# Shaping a nanobody against Hfq

The target is Hfq from Caballeronia, an RNA chaperone.

Target sequence, possibly a single domain of the protein: MSGNPNDIQANFLEALVREQKIVWVFLVNGIKLTGQLMSFDQYVLALQSPTGVQVVYKSAVSTVSESHAIVKPRTKERPSRDAA

The site combines strand residues T34 to Q36, M38, Q48 and S49 with loop residues Q20, I22, P50, T51, A69 to T75 and R78. The binder is a 121-residue nanobody, numbered sequentially rather than by an antibody scheme.

Starting sequence: QVQLVESGGGLVQAGGSLRLSCAASGRTSGLLFVGWFRQAPGKEREFVAVVIGNAGRTDYAHSVKGRFTISRDNAKNTVYLQMNSLKPEDTAVYYCAVILDLERPLDAAYWGQGTQVTVSS

Co-folded model of the target and the binder:
Amino acid sequence: MSGNPNDIQANFLEALVREQKIVWVFLVNGIKLTGQLMSFDQYVLALQSPTGVQVVYKSAVSTVSESHAIVKPRTKERPSRDAA
Amino acid sequence: QVQLVESGGGLVQAGGSLRLSCAASGRTSGLLFVGWFRQAPGKEREFVAVVIGNAGRTDYAHSVKGRFTISRDNAKNTVYLQMNSLKPEDTAVYYCAVILDLERPLDAAYWGQGTQVTVSS
Repeated sequence: MSGNPNDIQANFLEALVREQKIVWVFLVNGIKLTGQLMSFDQYVLALQSPTGVQVVYKSAVSTVSESHAIVKPRTKERPSRDAA
Repeated sequence: QVQLVESGGGLVQAGGSLRLSCAASGRTSGLLFVGWFRQAPGKEREFVAVVIGNAGRTDYAHSVKGRFTISRDNAKNTVYLQMNSLKPEDTAVYYCAVILDLERPLDAAYWGQGTQVTVSS
């Protein structure tokens, strides 16, 4: 149990794990990871992605946010004049 | 590796109902996004519904909202699609898939072989 209500990081991450949220993890190199936050400790996040579980080192993370992404029925692989 | 097997398709009159099943086998732990797609003759495969994560958040194509319900039974590694108020426009081969990225849903890691649904007028 967290004994420090002012620990913003721990409280935020604990809520994401408890509620089984899908998150975006933005890495400092610009990569966005998507997955379910399974657990964390002082140094790492355990992230379940569509292909498996990976450990993400917090030192490589820029931002963690809850993902509210919905399915996009159409990709932007080829821009159209109407979509531009 | 994951195998997906769809079942439950068939012929039904407009207004009727069908329940599709997608049984997953193999390395099924961690299947985060499992969904249904459909493809009518001469048309592109399109998204129908997805169940997201173990908590079961769902999303639907606009054309099926309110009529179709996706659900999952984690103990059976099975995803269901309950299709109510069926219309002739719902006629298609329905595919189960493991989706890699909700923003590119047709870029799936695994596909089933499909089950035919035919809705007669």

At the start, the binder's CDR1 loop rests against target P50 and I22, CDR2 reaches from I22 to V71, and CDR3 lies along V71 and K72. Each variant adds mutations to the parent, the best design so far. All structures and binding outcomes here are computational predictions, not measurements.

## L to I at position 32, N to F at position 54

Per the model, binding after these mutations moves sharply upward, and the variant becomes the parent. Binder I32 keeps leucine's contacts with target G35, S49 and P50 but trades I22 for Q48. Where N54 only grazes the target, F54 makes a backbone hydrogen bond to Q36. Binder L102 also gains contact with target A69. Neither mutation can be credited alone.

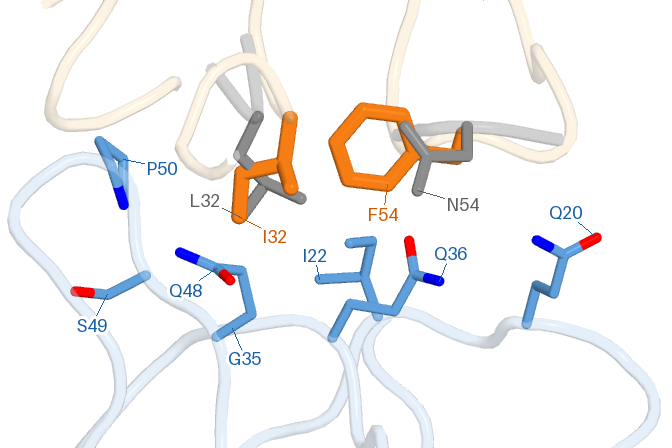
L to I at 32 and N to F at 54, old side chains gray and new ones orange, with target I22, Q36, Q48 and P50 in blue. These views use one predicted model apiece and draw its polar contacts as dashes; only those that persist from model to model count as bonds in the text.

## F to R at position 33, G to T at position 53

Were the binder to take on this pair, the predicted result would be a large loss of binding. In the parent, F33 lies against target I22 and P50, while G53 skims I22 and Q36. The variant cannot be placed reliably, but a charged arginine is plausibly a poor partner for that nonpolar patch.

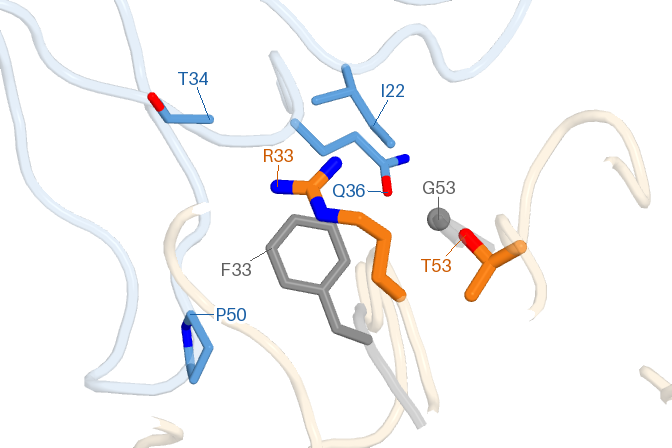
F to R at 33 and G to T at 53, with target I22, T34, Q36 and P50.

## S to D at position 29, F to P at position 33

This variant is predicted to leave the binder far less able to bind Hfq. The parent's S29 makes a backbone hydrogen bond to target Q48, and its F33 covers I22 and P50. No dependable structure emerges. Proline removes the aromatic ring and restricts the backbone, though the new charge at 29 could also contribute.

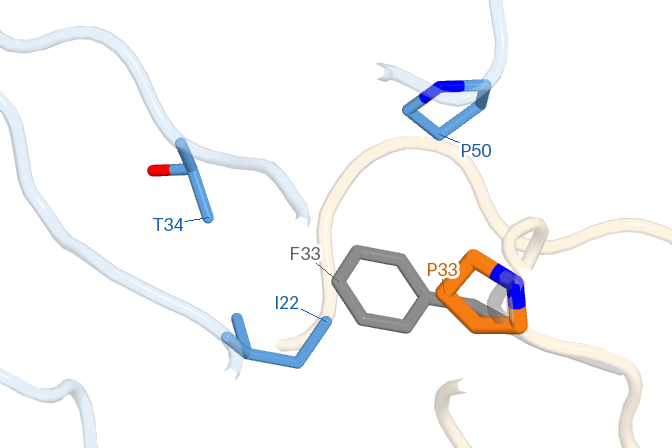
F to P at 33, laid onto the parent's pose, with target I22, T34 and P50.

## D to L at position 59, L to E at position 102

With these two tried, binding drops steeply, per the model. The parent grips one target stretch through both residues: D59 touches I70 and bonds to the V71 backbone, while L102 contacts A69 and V71 and pairs backbones with K72. The new pose is uncertain, but leucine cannot supply a side-chain hydrogen bond, and glutamate would bring charge to a nonpolar surface.

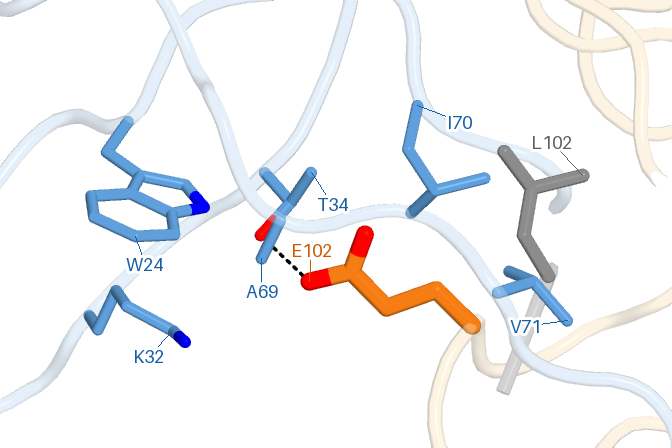
L to E at 102, with target A69, I70 and V71.

## I to Y at position 32, F to Y at 54, A to N at 55, E to W at 103

Following these mutations, the binder is expected to bind much more weakly. In the parent, I32 sits against target G35 and Q48 to P50, F54 bonds to Q36, A55 touches Q20 and E103 touches K72. Every replacement is larger, so crowding is possible, but there is no trustworthy pose to confirm it.

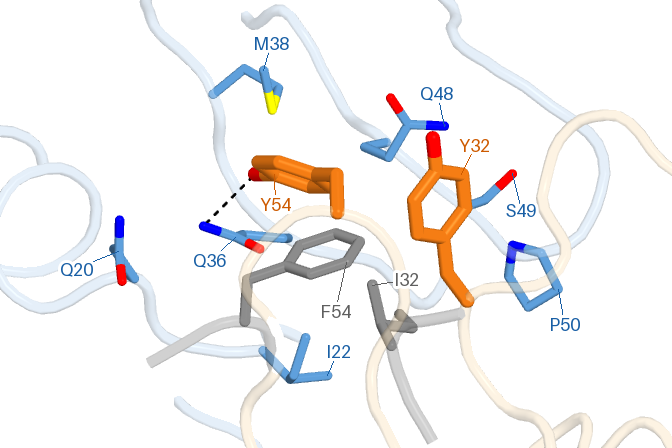
I to Y at 32 and F to Y at 54, with target I22, Q36, Q48 and P50.

## S to P at position 29, P to Y at position 105

For this variant, predicted binding strength shrinks greatly. Proline could disturb the backbone hydrogen bond between binder S29 and target Q48, while tyrosine replaces the compact, rigid P105 that rests on target V71. Both remain guesses because the model finds no settled arrangement.

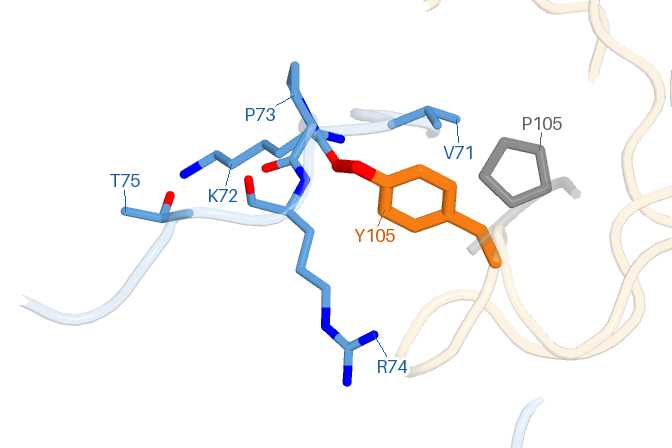
P to Y at 105, with target V71 to T75.

## S to P at position 29, G to S at 30, F to Y at 33, L to R at 102

Modelled binding moves far downward from the parent. The mutations alter the binder's partners for target Q48 (S29), I22 and P50 (F33), and A69 and V71 (L102), plus the lightly engaged G30. With no reliable pose, the cause is open, although this is another loss involving a charge at 102.

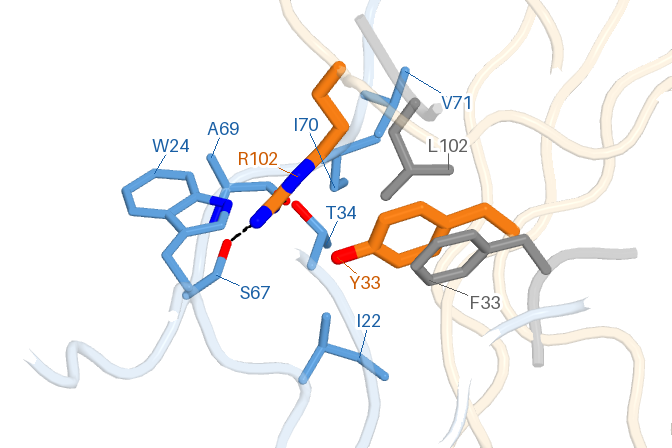
L to R at 102 and F to Y at 33, with target I22, A69 and V71.

## F to W at position 33, A to D at 55, L to M at 100, E to Y at 103

Adopting this set would bring a large predicted loss of binding. The parent's A55 and E103 touch target Q20 and K72 respectively, and L100 only brushes P50 and T51. The variant's contacts are unresolved. Tryptophan may be too big for F33's place against target I22 and P50, but its effect is not isolated.

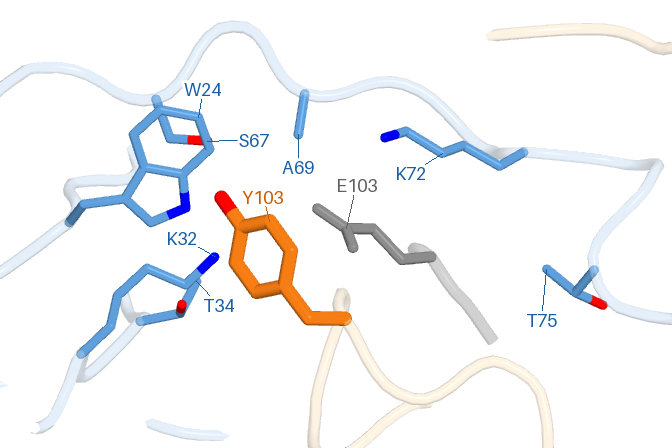
E to Y at 103, laid onto the parent's pose, with target W24, K32, T34 and K72.

## I to Y at position 32, L to M at position 102

The model leaves this variant much less able to bind. Both mutations replace branched aliphatic residues, I32 by target G35 and P50 and L102 by A69 and V71. No convincing pose results, which suggests that staying uncharged is not enough and that shape matters at one or both positions.

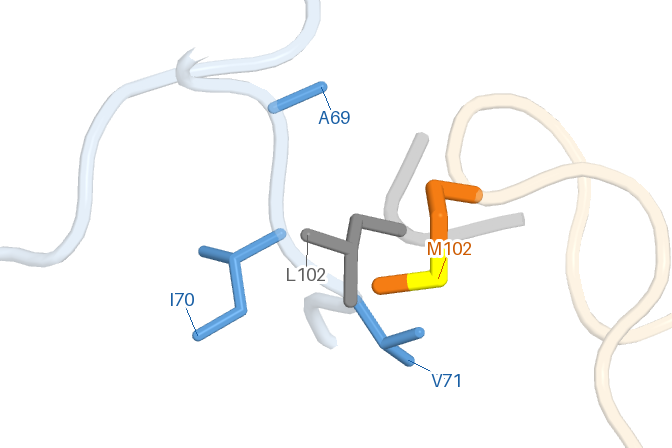
L to M at 102, with target A69, I70 and V71.

## I to L at position 32, I to Y at 52, A to S at 55, E to D at 103

With these four in place, computed binding drops. New contacts do form: binder Y52 meets target I22, S55 hydrogen-bonds to Q20, and D103 bonds to W24 and T34 and forms a salt bridge with K32. But the binder shifts. Its L32 hardly reaches the target, F33 leaves I22, and F54 loses its bond to Q36. Those losses may outweigh the polar gains.

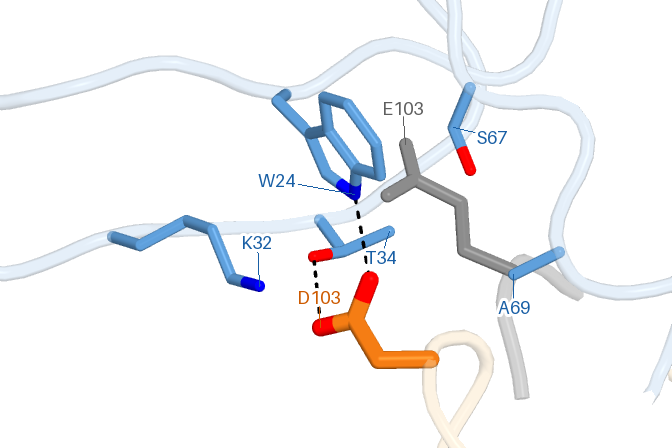
E to D at 103, with the parent laid onto the new pose beside target W24, K32 and T34.

## F to L at position 54, A to S at position 55

After this pair, the binder is predicted to bind far more weakly. Its L54 keeps the backbone bond to target Q36 and adds packing there, while S55 has less contact with Q20 than alanine does. Binder I52 gains target I22, but D59 loses I70 and L102 loses A69. These modest changes do not readily explain so large a fall.

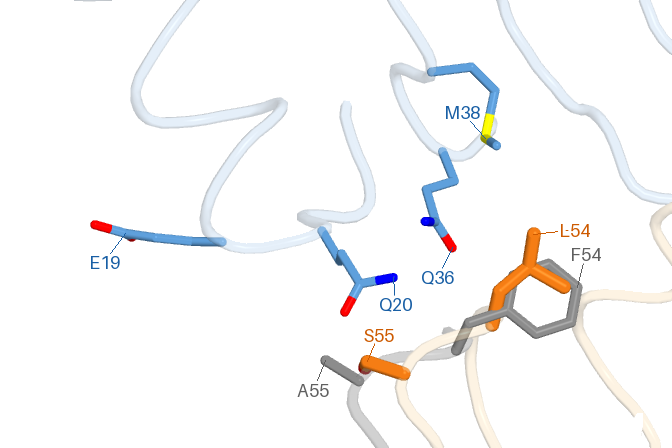
F to L at 54 and A to S at 55, with target Q20, Q36 and M38.

## G to H at position 30, D to H at position 59

Here the modelled strength of binding shrinks. Unlike glycine, binder H30 lies against target P50 to G52 and hydrogen-bonds to the P50 backbone. H59 touches target I70 and V71 but lacks aspartate's bond to the V71 backbone. The cost may come from that lost bond or from giving up glycine's flexibility.

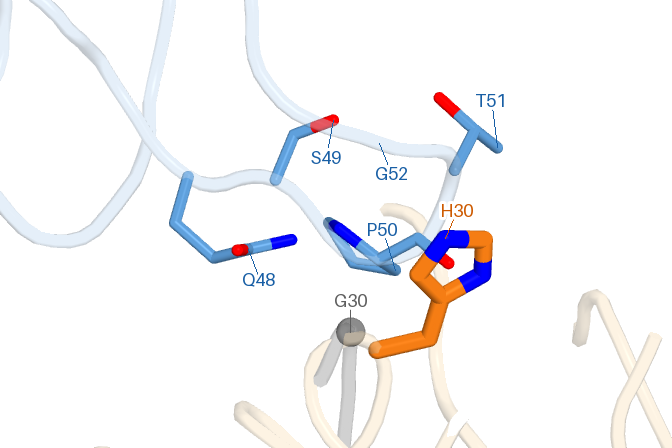
G to H at 30, with target Q48 to G52.

## L to P at position 31, A to G at position 55

Per the model, binding moves upward, and both mutations carry forward into a new parent. Binder P31 only grazes target P50, where leucine has no steady contact, and G55 eases off Q20. Elsewhere, binder G30 gains a backbone bond to target Q48, F54 meets Q48 and framework F47 reaches P73. Binder V50 loses V71, and D59 loses I70 and its bond to V71. The benefit is probably indirect, through loop shape.

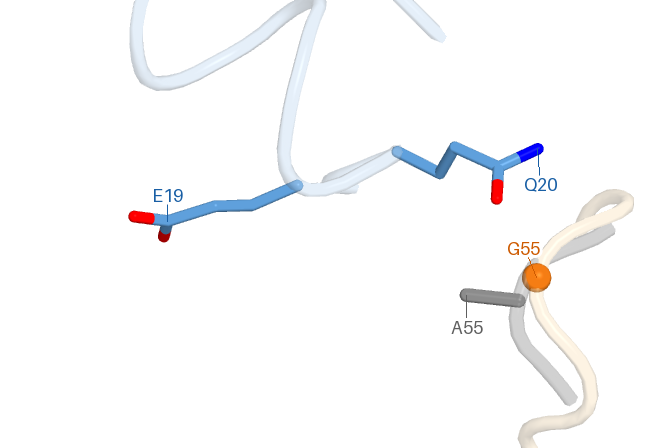
A to G at 55, with target E19 and Q20.

## D to F at position 59, R to Y at position 104

Taking on these mutations would bring essentially no change in predicted binding, so the parent stays. Binder F59 keeps target V71 and adds P73. Y104 lies along T75 and E77 to P79, a stretch that arginine only skims, and binder D101 gains a salt bridge with target R78. The extra contacts bring no evident benefit.

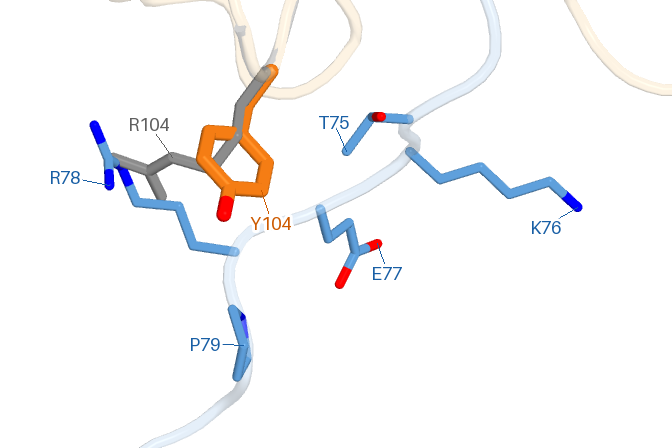
R to Y at 104, with target T75 to P79.

## I to L at position 32, F to L at position 54

This variant is expected to be less able to bind. Binder L32 gains target I22 and a backbone bond with P50, while L54 keeps its bond to Q36 and rests on Q36 and M38. Both lose contact with target Q48, a possible cause. Leucine at 54 has now appeared in two losses, hinting that the aromatic ring is useful.

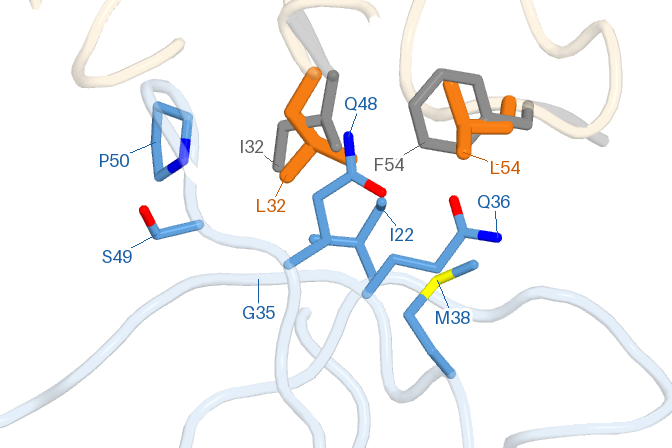
I to L at 32 and F to L at 54, with target I22, Q36, M38, Q48 and P50.

## I to Y at position 99, R to D at position 104

With this pair tried, binding drops heavily, per the model. The parent's I99 makes only glancing contact with target P50, as R104 does with T75 and E77. Those contacts do not explain the loss, and the variant has no reliable pose to inspect.

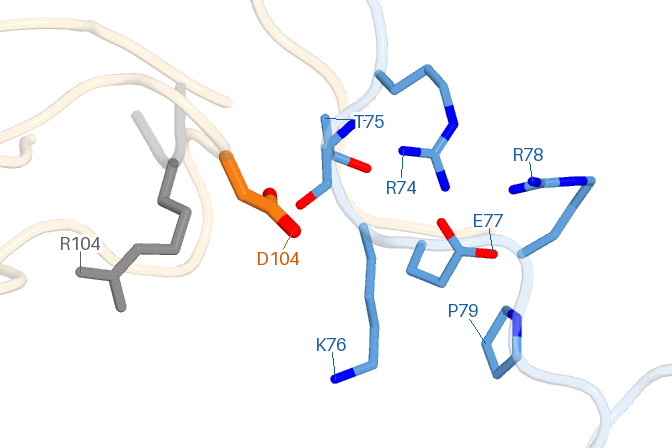
R to D at 104, with target R74 to P79.

## T to Y at position 28, S to H at 29, I to L at 32, Y to G at 110

Following these mutations, the binder is predicted to bind more strongly, and all four are kept. Binder H29 rests on target Q48, which serine only brushes in the parent. L32 adds I22, this time without giving up Q48, and F54 gains a backbone bond to Q20. Binder Y28 and G110 make no steady target contact. Fuller packing around Q48 and I22 is a plausible reason, though no mutation is isolated.

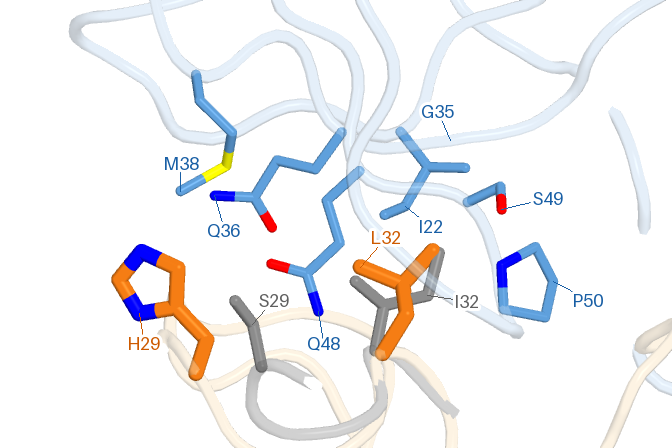
I to L at 32 and S to H at 29, with target I22, G35, Q48 and P50.

## The final design

This last variant is the best overall, with predicted binding far above the start and a confidently modelled interface. It differs from the start by Y28, H29, P31, F54, G55 and G110, while position 32 is back to leucine.

Final sequence: QVQLVESGGGLVQAGGSLRLSCAASGRYHGPLFVGWFRQAPGKEREFVAVVIGFGGRTDYAHSVKGRFTISRDNAKNTVYLQMNSLKPEDTAVYYCAVILDLERPLDAAGWGQGTQVTVSS

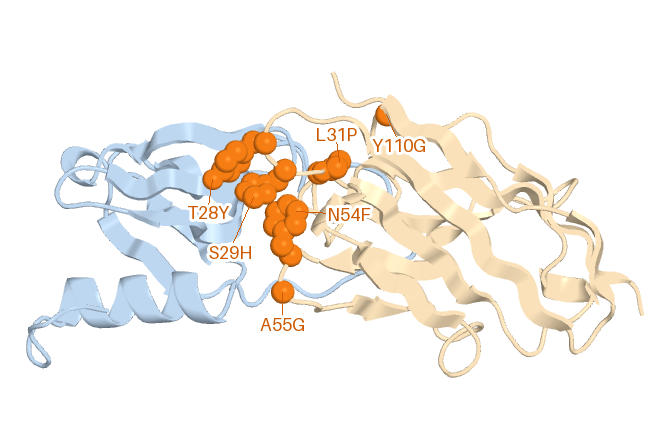
The final complex, with the target pale blue, the binder pale orange and side chains that differ from the start as orange spheres.

## What Hfq wants from a binder

The predictions favor a binder that covers two neighboring patches. On the first, around target I22, Q48 and P50, they favor leucine or isoleucine at binder position 32 and phenylalanine at 33 and 54. Target Q48 draws contacts from binder H29, G30, L32 and F54, and backbone hydrogen bonds tie F54 to Q20 and Q36. Proline at 31 and glycine at 55 appear to help as a pair, perhaps by shaping the loops.

On the second patch, target A69 to R74, they favor keeping binder L102, which covers V71 and pairs backbones with K72. The nonpolar binder residues F47, P105 and L106 support it.

The predictions disfavor variants that replace F33, put a charge or methionine at 102, or carry tyrosine at 32 or leucine at 54, although each of these comes with other mutations. Added contacts at the rim do not reliably improve predicted binding, so preserving the fit on these two patches comes first.